Designing a minibinder against an antibiotic biosynthesis monooxygenase

A tyrosine, set between an arginine and a glutamine on a beta strand, is the landmark of this site on an antibiotic biosynthesis monooxygenase from Enterobacterales. A second strand nearby offers a histidine and a hydrophobic stretch. All structures and outcomes here are computed, and none is measured.

Target sequence: MTHPHGMLFVATNVAAEDEADFNQWYDHEHVAERVAIDGFLSGTRYQALDAERKYLGLYETRSLETFTSADYYAAFTRQTPWSVKNLERMITPVHRVCAITQQHGQGSGSHLAVLTL

Starting binder, 75 residues: MEVLVKKTFTDDKGNTLDLLLEKDENGNIYMYVIGRTPEGEPLSDKAESPFFLEAKKYLDERGYDVDVFRKLPNQ

In silico complex, binder last:
């Protein structure tokens, strides 16, 4: 019997003048740092076509226990100066720790729709 | 399954986008968004942004909270 996978859902806005550095940081350092945490399986970035928050990161994890692990906690206590700078640039960010309770179909497209109930 | 929303969008090239929102007996909601060319081939690799914005507008008008994104390339 398998445990449900976890998901970290991170959505945020960033001021226009900060977007260039924010995207460089996210693309070249941040996703890789998160995916390197034990228990993280993948990380994918999205940009809004129409959403309250322009930038979304989705990370899949082995289970919900990843989010209470020592390795997960350690990632927040050892952040680079570049990360400290860009995390502070997030405007009204949302972080959600989720369990993937059901999954239907396969594959991944070029677009994502997120329905909130 | 209870069907909450069922709508097909068509563009001027004959592509279609089928939107289906269903609710099962346990109250779980499922959303399916299926795009096809006129030949019936999947649109998933060639999805058009206007289709997704149109689908979002349709759902917004019916009180659903839907956000739409494009995947960013990475590694």

The binder's fourth strand makes backbone hydrogen bonds with both target strands, and its Phe69 lies against that tyrosine, Tyr46. Its helix and third strand add side-chain contacts. Each design mutates the current lead, initially this starting binder.

1. Does R70E make for a better or a worse binder? Prediction: a better binder. On the fourth strand, position 70 keeps its backbone bond to target Gln47, while its side chain moves from target His111 to Leu49. In the binder's helix, Asp45 and Glu48 gain hydrogen bonds to target Ser110, and Ser49 gains one to His111, although Leu53 leaves target Asp50. The benefit may lie in how the helix settles more than in the new charge. This becomes the current lead.

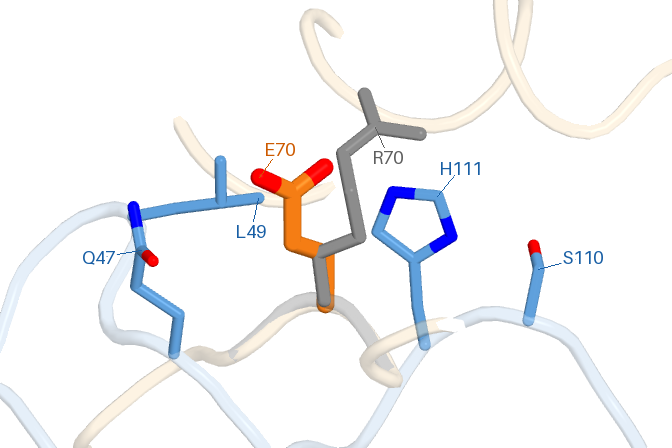
R70E near target Gln47, Leu49, Ser110 and His111, with the old side chain gray, the new one orange and target residues blue. These views use one predicted model apiece and draw its polar contacts as dashes; some don't hold up in repeat predictions, and the text doesn't count them.

2. Does Y64F render the binder less effective? Prediction: yes, far less effective. Either ring, in the loop before the fourth strand, rests on target Leu115. Yet the binder's Asp45 and Glu48 lose their hydrogen bonds to target Ser110, and its Ser49 no longer packs against target His111. The local contacts don't explain why removing a hydroxyl costs so much.

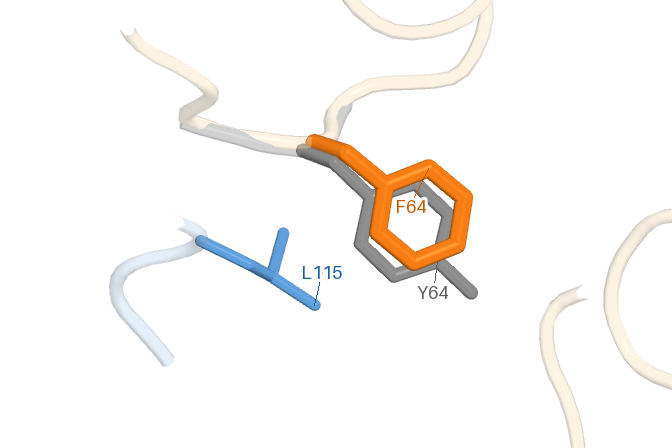
Y64F beside target Leu115.

3. Is the L21I/D67E/V68K variant stronger or weaker than the current lead? Prediction: much weaker. In the lead, second-strand Leu21 touches target Leu115, while fourth-strand Asp67 and Val68 form backbone bonds with target Val114, Leu49 and Asp50. The variant cannot be placed on the target with confidence. Disturbed strand pairing is plausible, but this design cannot single out a mutation.

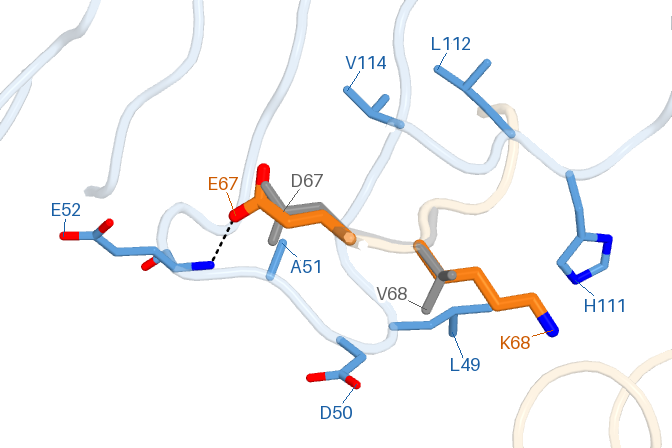
V68K and D67E with target Leu49, Asp50, Ala51 and Val114 among the residues drawn.

4. Does the binder bind better with L21Q/F52Y/Q75F? Prediction: no, far worse. Gln21 gives up leucine's contact with target Leu115, and Tyr52 in the helix keeps target His111 but loses Ala113. The terminal Phe75 finds target Asp27 and His28, where glutamine had no steady partner. Meanwhile, the binder's third strand loses packing and its Asp60 approaches the like-charged target Asp50. Making two hydrophobic positions more polar may shift the whole fit.

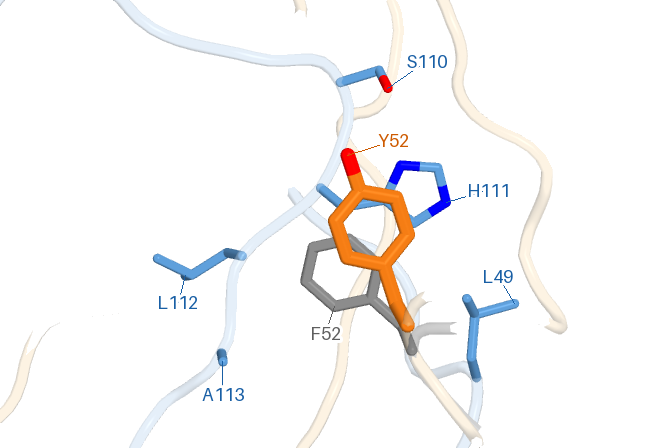
F52Y near target Leu49, His111 and Ala113.

5. If we introduce F52S, should we expect an improvement? Prediction: no, expect a steep decline. Phe52 reaches from the binder's helix onto target His111 and Ala113, whereas serine only grazes Leu49 and His111. A small polar side chain probably leaves bare a surface that the ring covers.

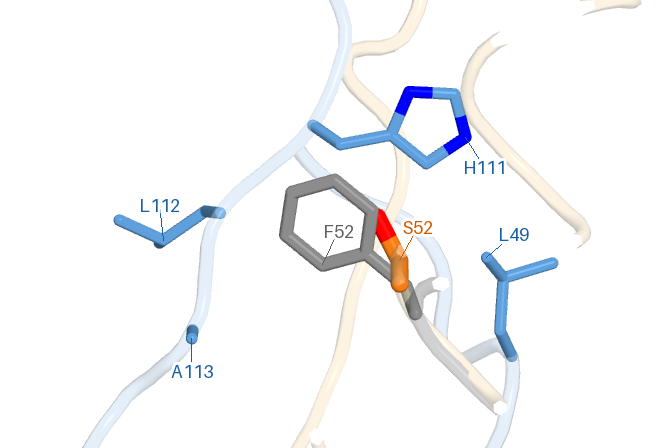
F52S facing target Leu49, His111, Leu112 and Ala113.

6. Would V66A/F69Q/K71A give a better or a worse binder? Prediction: a much worse binder. All three sit on the fourth strand. Ala66 only brushes target Leu115, which valine packs against. Gln69 adds a hydrogen bond to the backbone of target Ala48 but loses the ring's contacts with Gln47, Ala51 and Val114. Ala71 loses target Thr44 and the bond to Gly109. The backbone bonds at 69 and 71 survive, suggesting that pairing needs side-chain support.

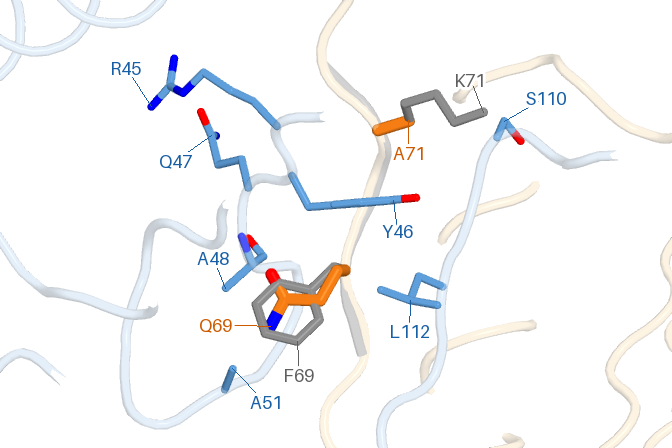
F69Q and K71A near target Tyr46, Ala48, Ser110 and Leu112.

7. Does V68K alone make the binder less effective? Prediction: yes, far less effective. Val68 bonds through its backbone to target Leu49 and Asp50 and nestles against both, as well as Ala113. With lysine, no reliable pose emerges. A long, charged side chain probably fits poorly in this snug spot, despite the nearby aspartate. This mutation could by itself account for design 3.

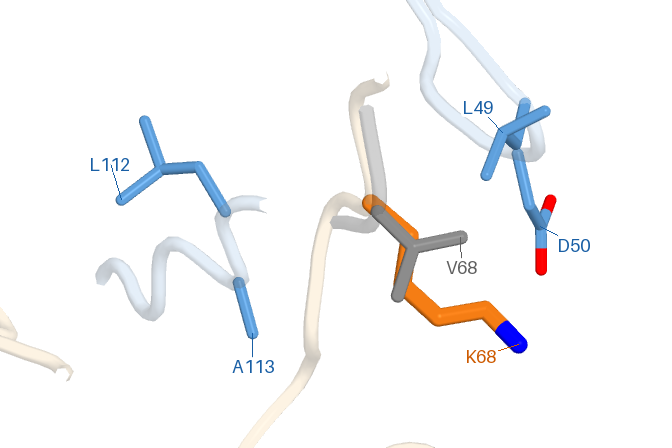
V68K beside target Leu49, Asp50, Leu112 and Ala113.

8. Is the L21Q variant stronger or weaker than the current lead? Prediction: much weaker. Leu21 packs against target Leu115, while glutamine only skims Leu117. The binder's Tyr30 and Met31 lose target His104 and Ala113, its Asp45 loses the bond to Ser110, and its Tyr32, Leu59 and Tyr64 find new partners. A polar residue here seems to rearrange this hydrophobic end of the interface, and could be enough to explain design 4.

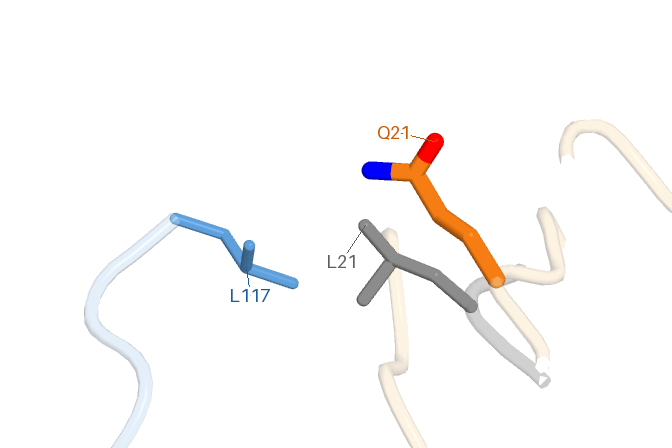
L21Q near target Leu117, with the old binder laid onto the new pose.

9. Does the binder bind better with E48D/L72P/Q75F? Prediction: no, worse. The shorter Asp48 in the helix still touches target His111 but loses the hydrogen bond to Ser110. Pro72, just past the fourth strand, loses leucine's contact with target Gln47 and its backbone bond to Arg45, consistent with proline having no amide hydrogen. Phe75 picks up target Asn23 and Asp27, apparently too little to compensate.

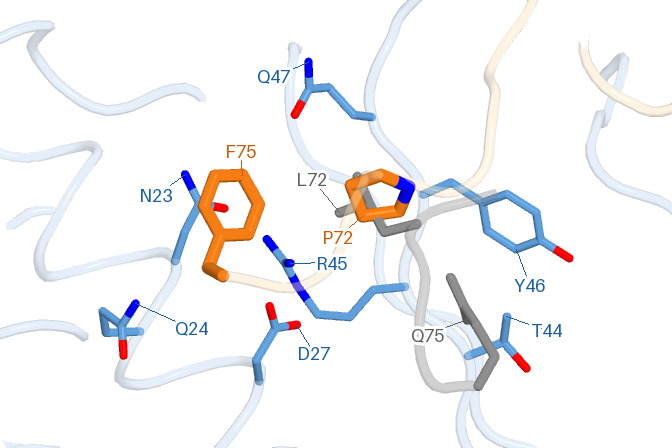
L72P and Q75F near target Asn23, Asp27, Arg45, Tyr46 and Gln47.

10. Should we expect V66R/F69T to improve the binder? Prediction: no, expect a large decline. In the lead, Val66 lies on target Leu115, and Phe69 fills a pocket lined by target Tyr46, Ala48, Leu56, Leu112 and Val114. The variant has no trustworthy pose. Either a charge on a hydrophobic patch or an underfilled pocket could be responsible.

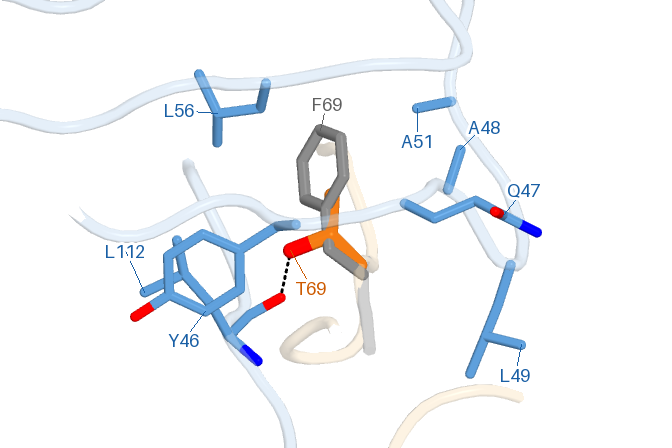
F69T among target Tyr46, Ala48, Leu56 and Leu112.

11. Does Y64L/F69M yield a better or a worse binder? Prediction: a much worse binder. Leu64 makes only glancing contact with target Leu115, and Met69 keeps much of the pocket but misses target Ala51 and Val114. The binder's Val66 gains target Ala113 as its Phe52 loses it, and the helix's bonds to target Ser110 disappear. Hydrophobicity may not replace ring shape, though the two mutations cannot be separated.

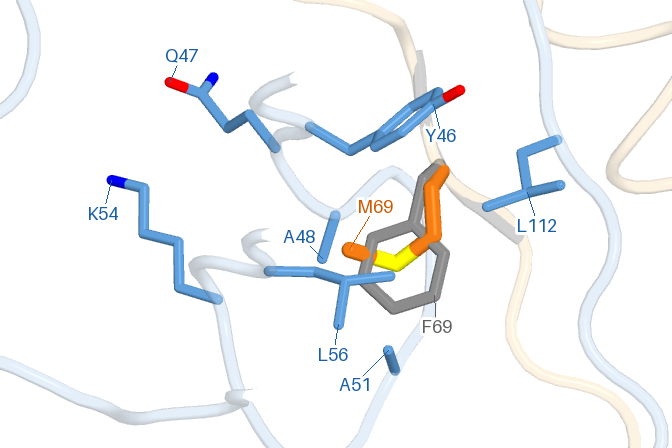
F69M among target Tyr46, Ala48, Ala51, Leu56 and Leu112.

12. Does F69Y/L72I render the binder less effective? Prediction: no, more effective. Tyr69 keeps all of phenylalanine's partners and the backbone bond to target Leu112. Ile72, like leucine, bonds to the backbone of target Arg45 and packs along Arg45, Tyr46 and Gln47. A subtly better fit is possible, but the unchanged contacts don't explain the gain. Both mutations pass into the current lead.

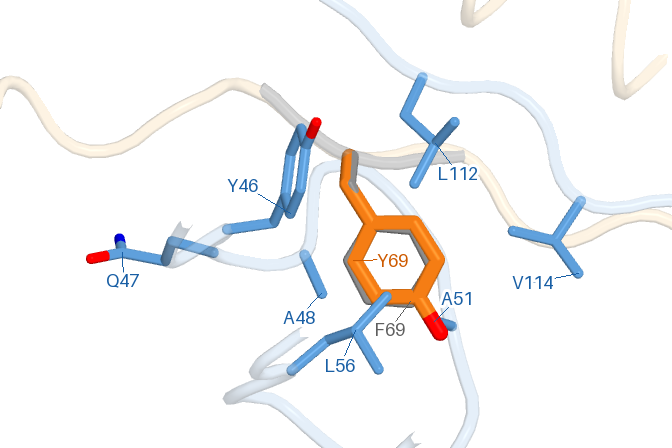
F69Y among target Tyr46, Ala48, Leu56, Leu112 and Val114.

13. Is the D45E/L53T/Q75K variant stronger or weaker than the current lead? Prediction: much weaker. In the helix, Glu45 loses aspartate's hydrogen bond to target Ser110, and Thr53 loses leucine's packing on target Leu49. Position 75 moves from target His28 to Asp27. The binder's Glu48 also lets go of target Ser110 and His111, so a loosened helix is a likely cause.

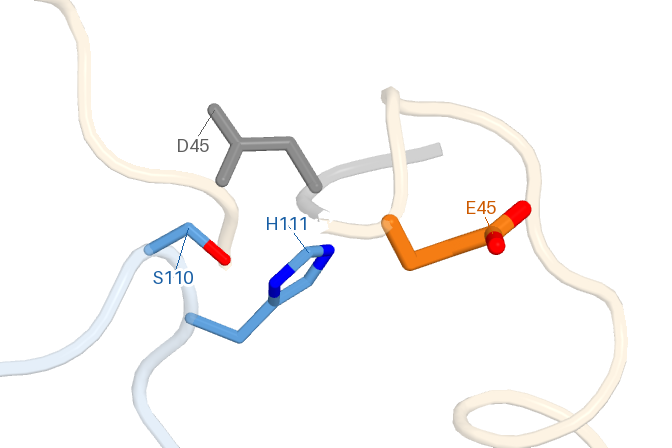
D45E beside target Ser110 and His111.

14. Does the binder bind better with S49A/D65E/I72L? Prediction: no, about the same. Ala49 in the helix still packs on target His111, though it loses serine's hydrogen bond there and its contact with target Leu49. Glu65 preserves the backbone bond to target Thr116, Leu72 matches isoleucine's contacts, and the binder's Glu70 adds packing on target Gln47. The serine's bond appears dispensable. The current lead stays.

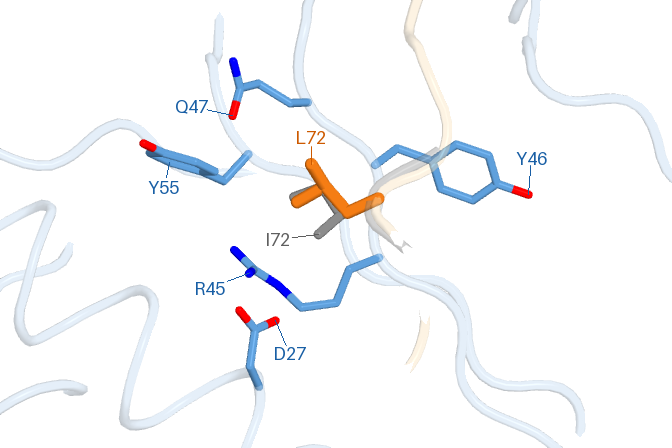
I72L near target Arg45, Tyr46 and Gln47.

15. If we introduce I29L/V68I, should we expect an improvement? Prediction: no, expect a sharp decline. Third-strand Leu29 touches target Leu117, as isoleucine does. Ile68 keeps its backbone bonds but no longer packs on target Asp50, and the binder's Asp45 and Glu48 lose target Ser110. Extra bulk at 68 may nudge the helix away, though I29L could also contribute.

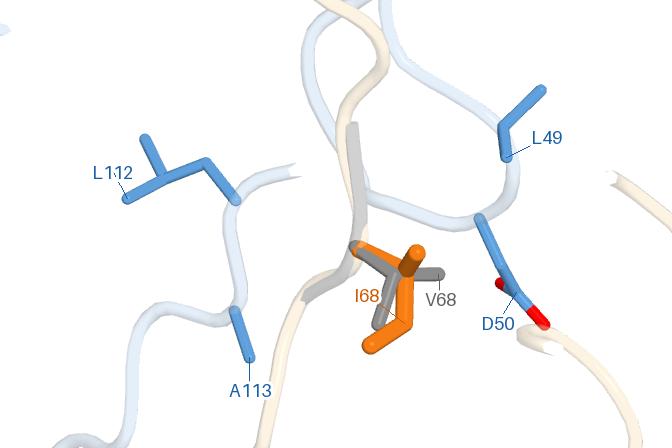
V68I beside target Leu49, Asp50, Leu112 and Ala113.

16. Does E70R turn the current lead into a better or a worse binder? Prediction: neither; it stays comparable. Arginine keeps glutamate's backbone bond to target Gln47 and its contact with target Leu49, while the binder's Asp45 loses packing on target Ser110. Charge at 70 seems to matter little in this background, whatever helped in design 1. The lead is unchanged.

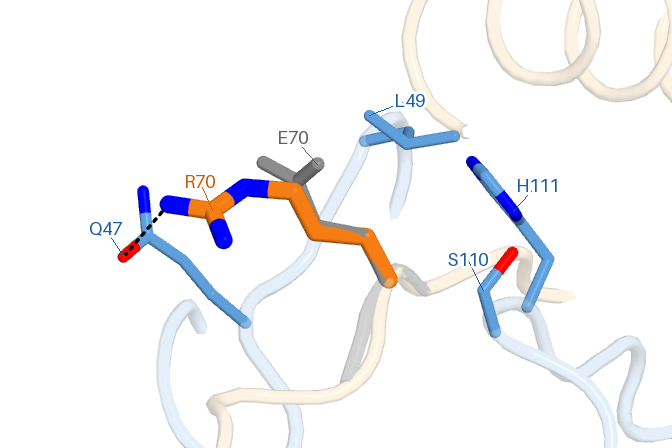
E70R near target Gln47, Leu49, Ser110 and His111.

17. Does V33L/S49A/E70R make the binder less effective? Prediction: no, more effective. Third-strand Leu33 just reaches target Ala113, where valine had no steady contact. Ala49 again keeps only its packing on target His111, and Arg70 now touches both target Leu49 and His111. The binder's Lys71 loses its bond to target Gly109. S49A and E70R each appeared in neutral designs, which hints at V33L or the combination, but nothing isolates the cause. All three are kept.

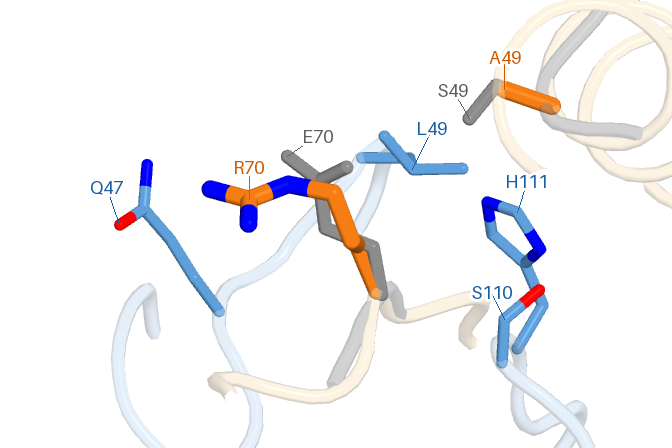
E70R and S49A near target Gln47, Leu49, Ser110 and His111.

Design 17 is the best overall, predicted to be far better than the start and to form a confidently modelled interface. It carries V33L/S49A/F69Y/L72I, with position 70 back to arginine.

Final binder: MEVLVKKTFTDDKGNTLDLLLEKDENGNIYMYLIGRTPEGEPLSDKAEAPFFLEAKKYLDERGYDVDVYRKIPNQ

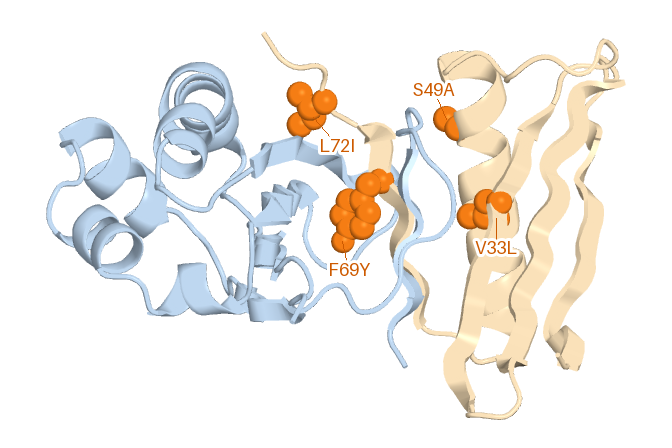
The final complex, with the target pale blue, the binder pale orange and side chains that differ from the start as orange spheres.

The predictions favor a binder strand, running from position 65 to the loop residue at 72, whose backbone pairs with both target strands. On it, they favor tyrosine or phenylalanine at 69 for the pocket by target Tyr46, compact valines at 66 and 68, and a lysine at 71 reaching toward target Ser108. Isoleucine or leucine suits 72, and 70 accepts either arginine or glutamate.

Around that strand, the favored binders keep Leu21 and Tyr64 by target Leu115, and Phe52 over target His111 and Ala113. They also keep Asp45 and Glu48 hydrogen bonded to target Ser110, links that many of the weaker designs lose.

The clearest things to avoid are lysine at binder position 68, serine at 52, glutamine at 21 and phenylalanine at 64, each predicted to be very costly alone. Non-aromatic residues at 69, isoleucine at 68 and proline at 72 also look unfavorable, although they appear only alongside other mutations.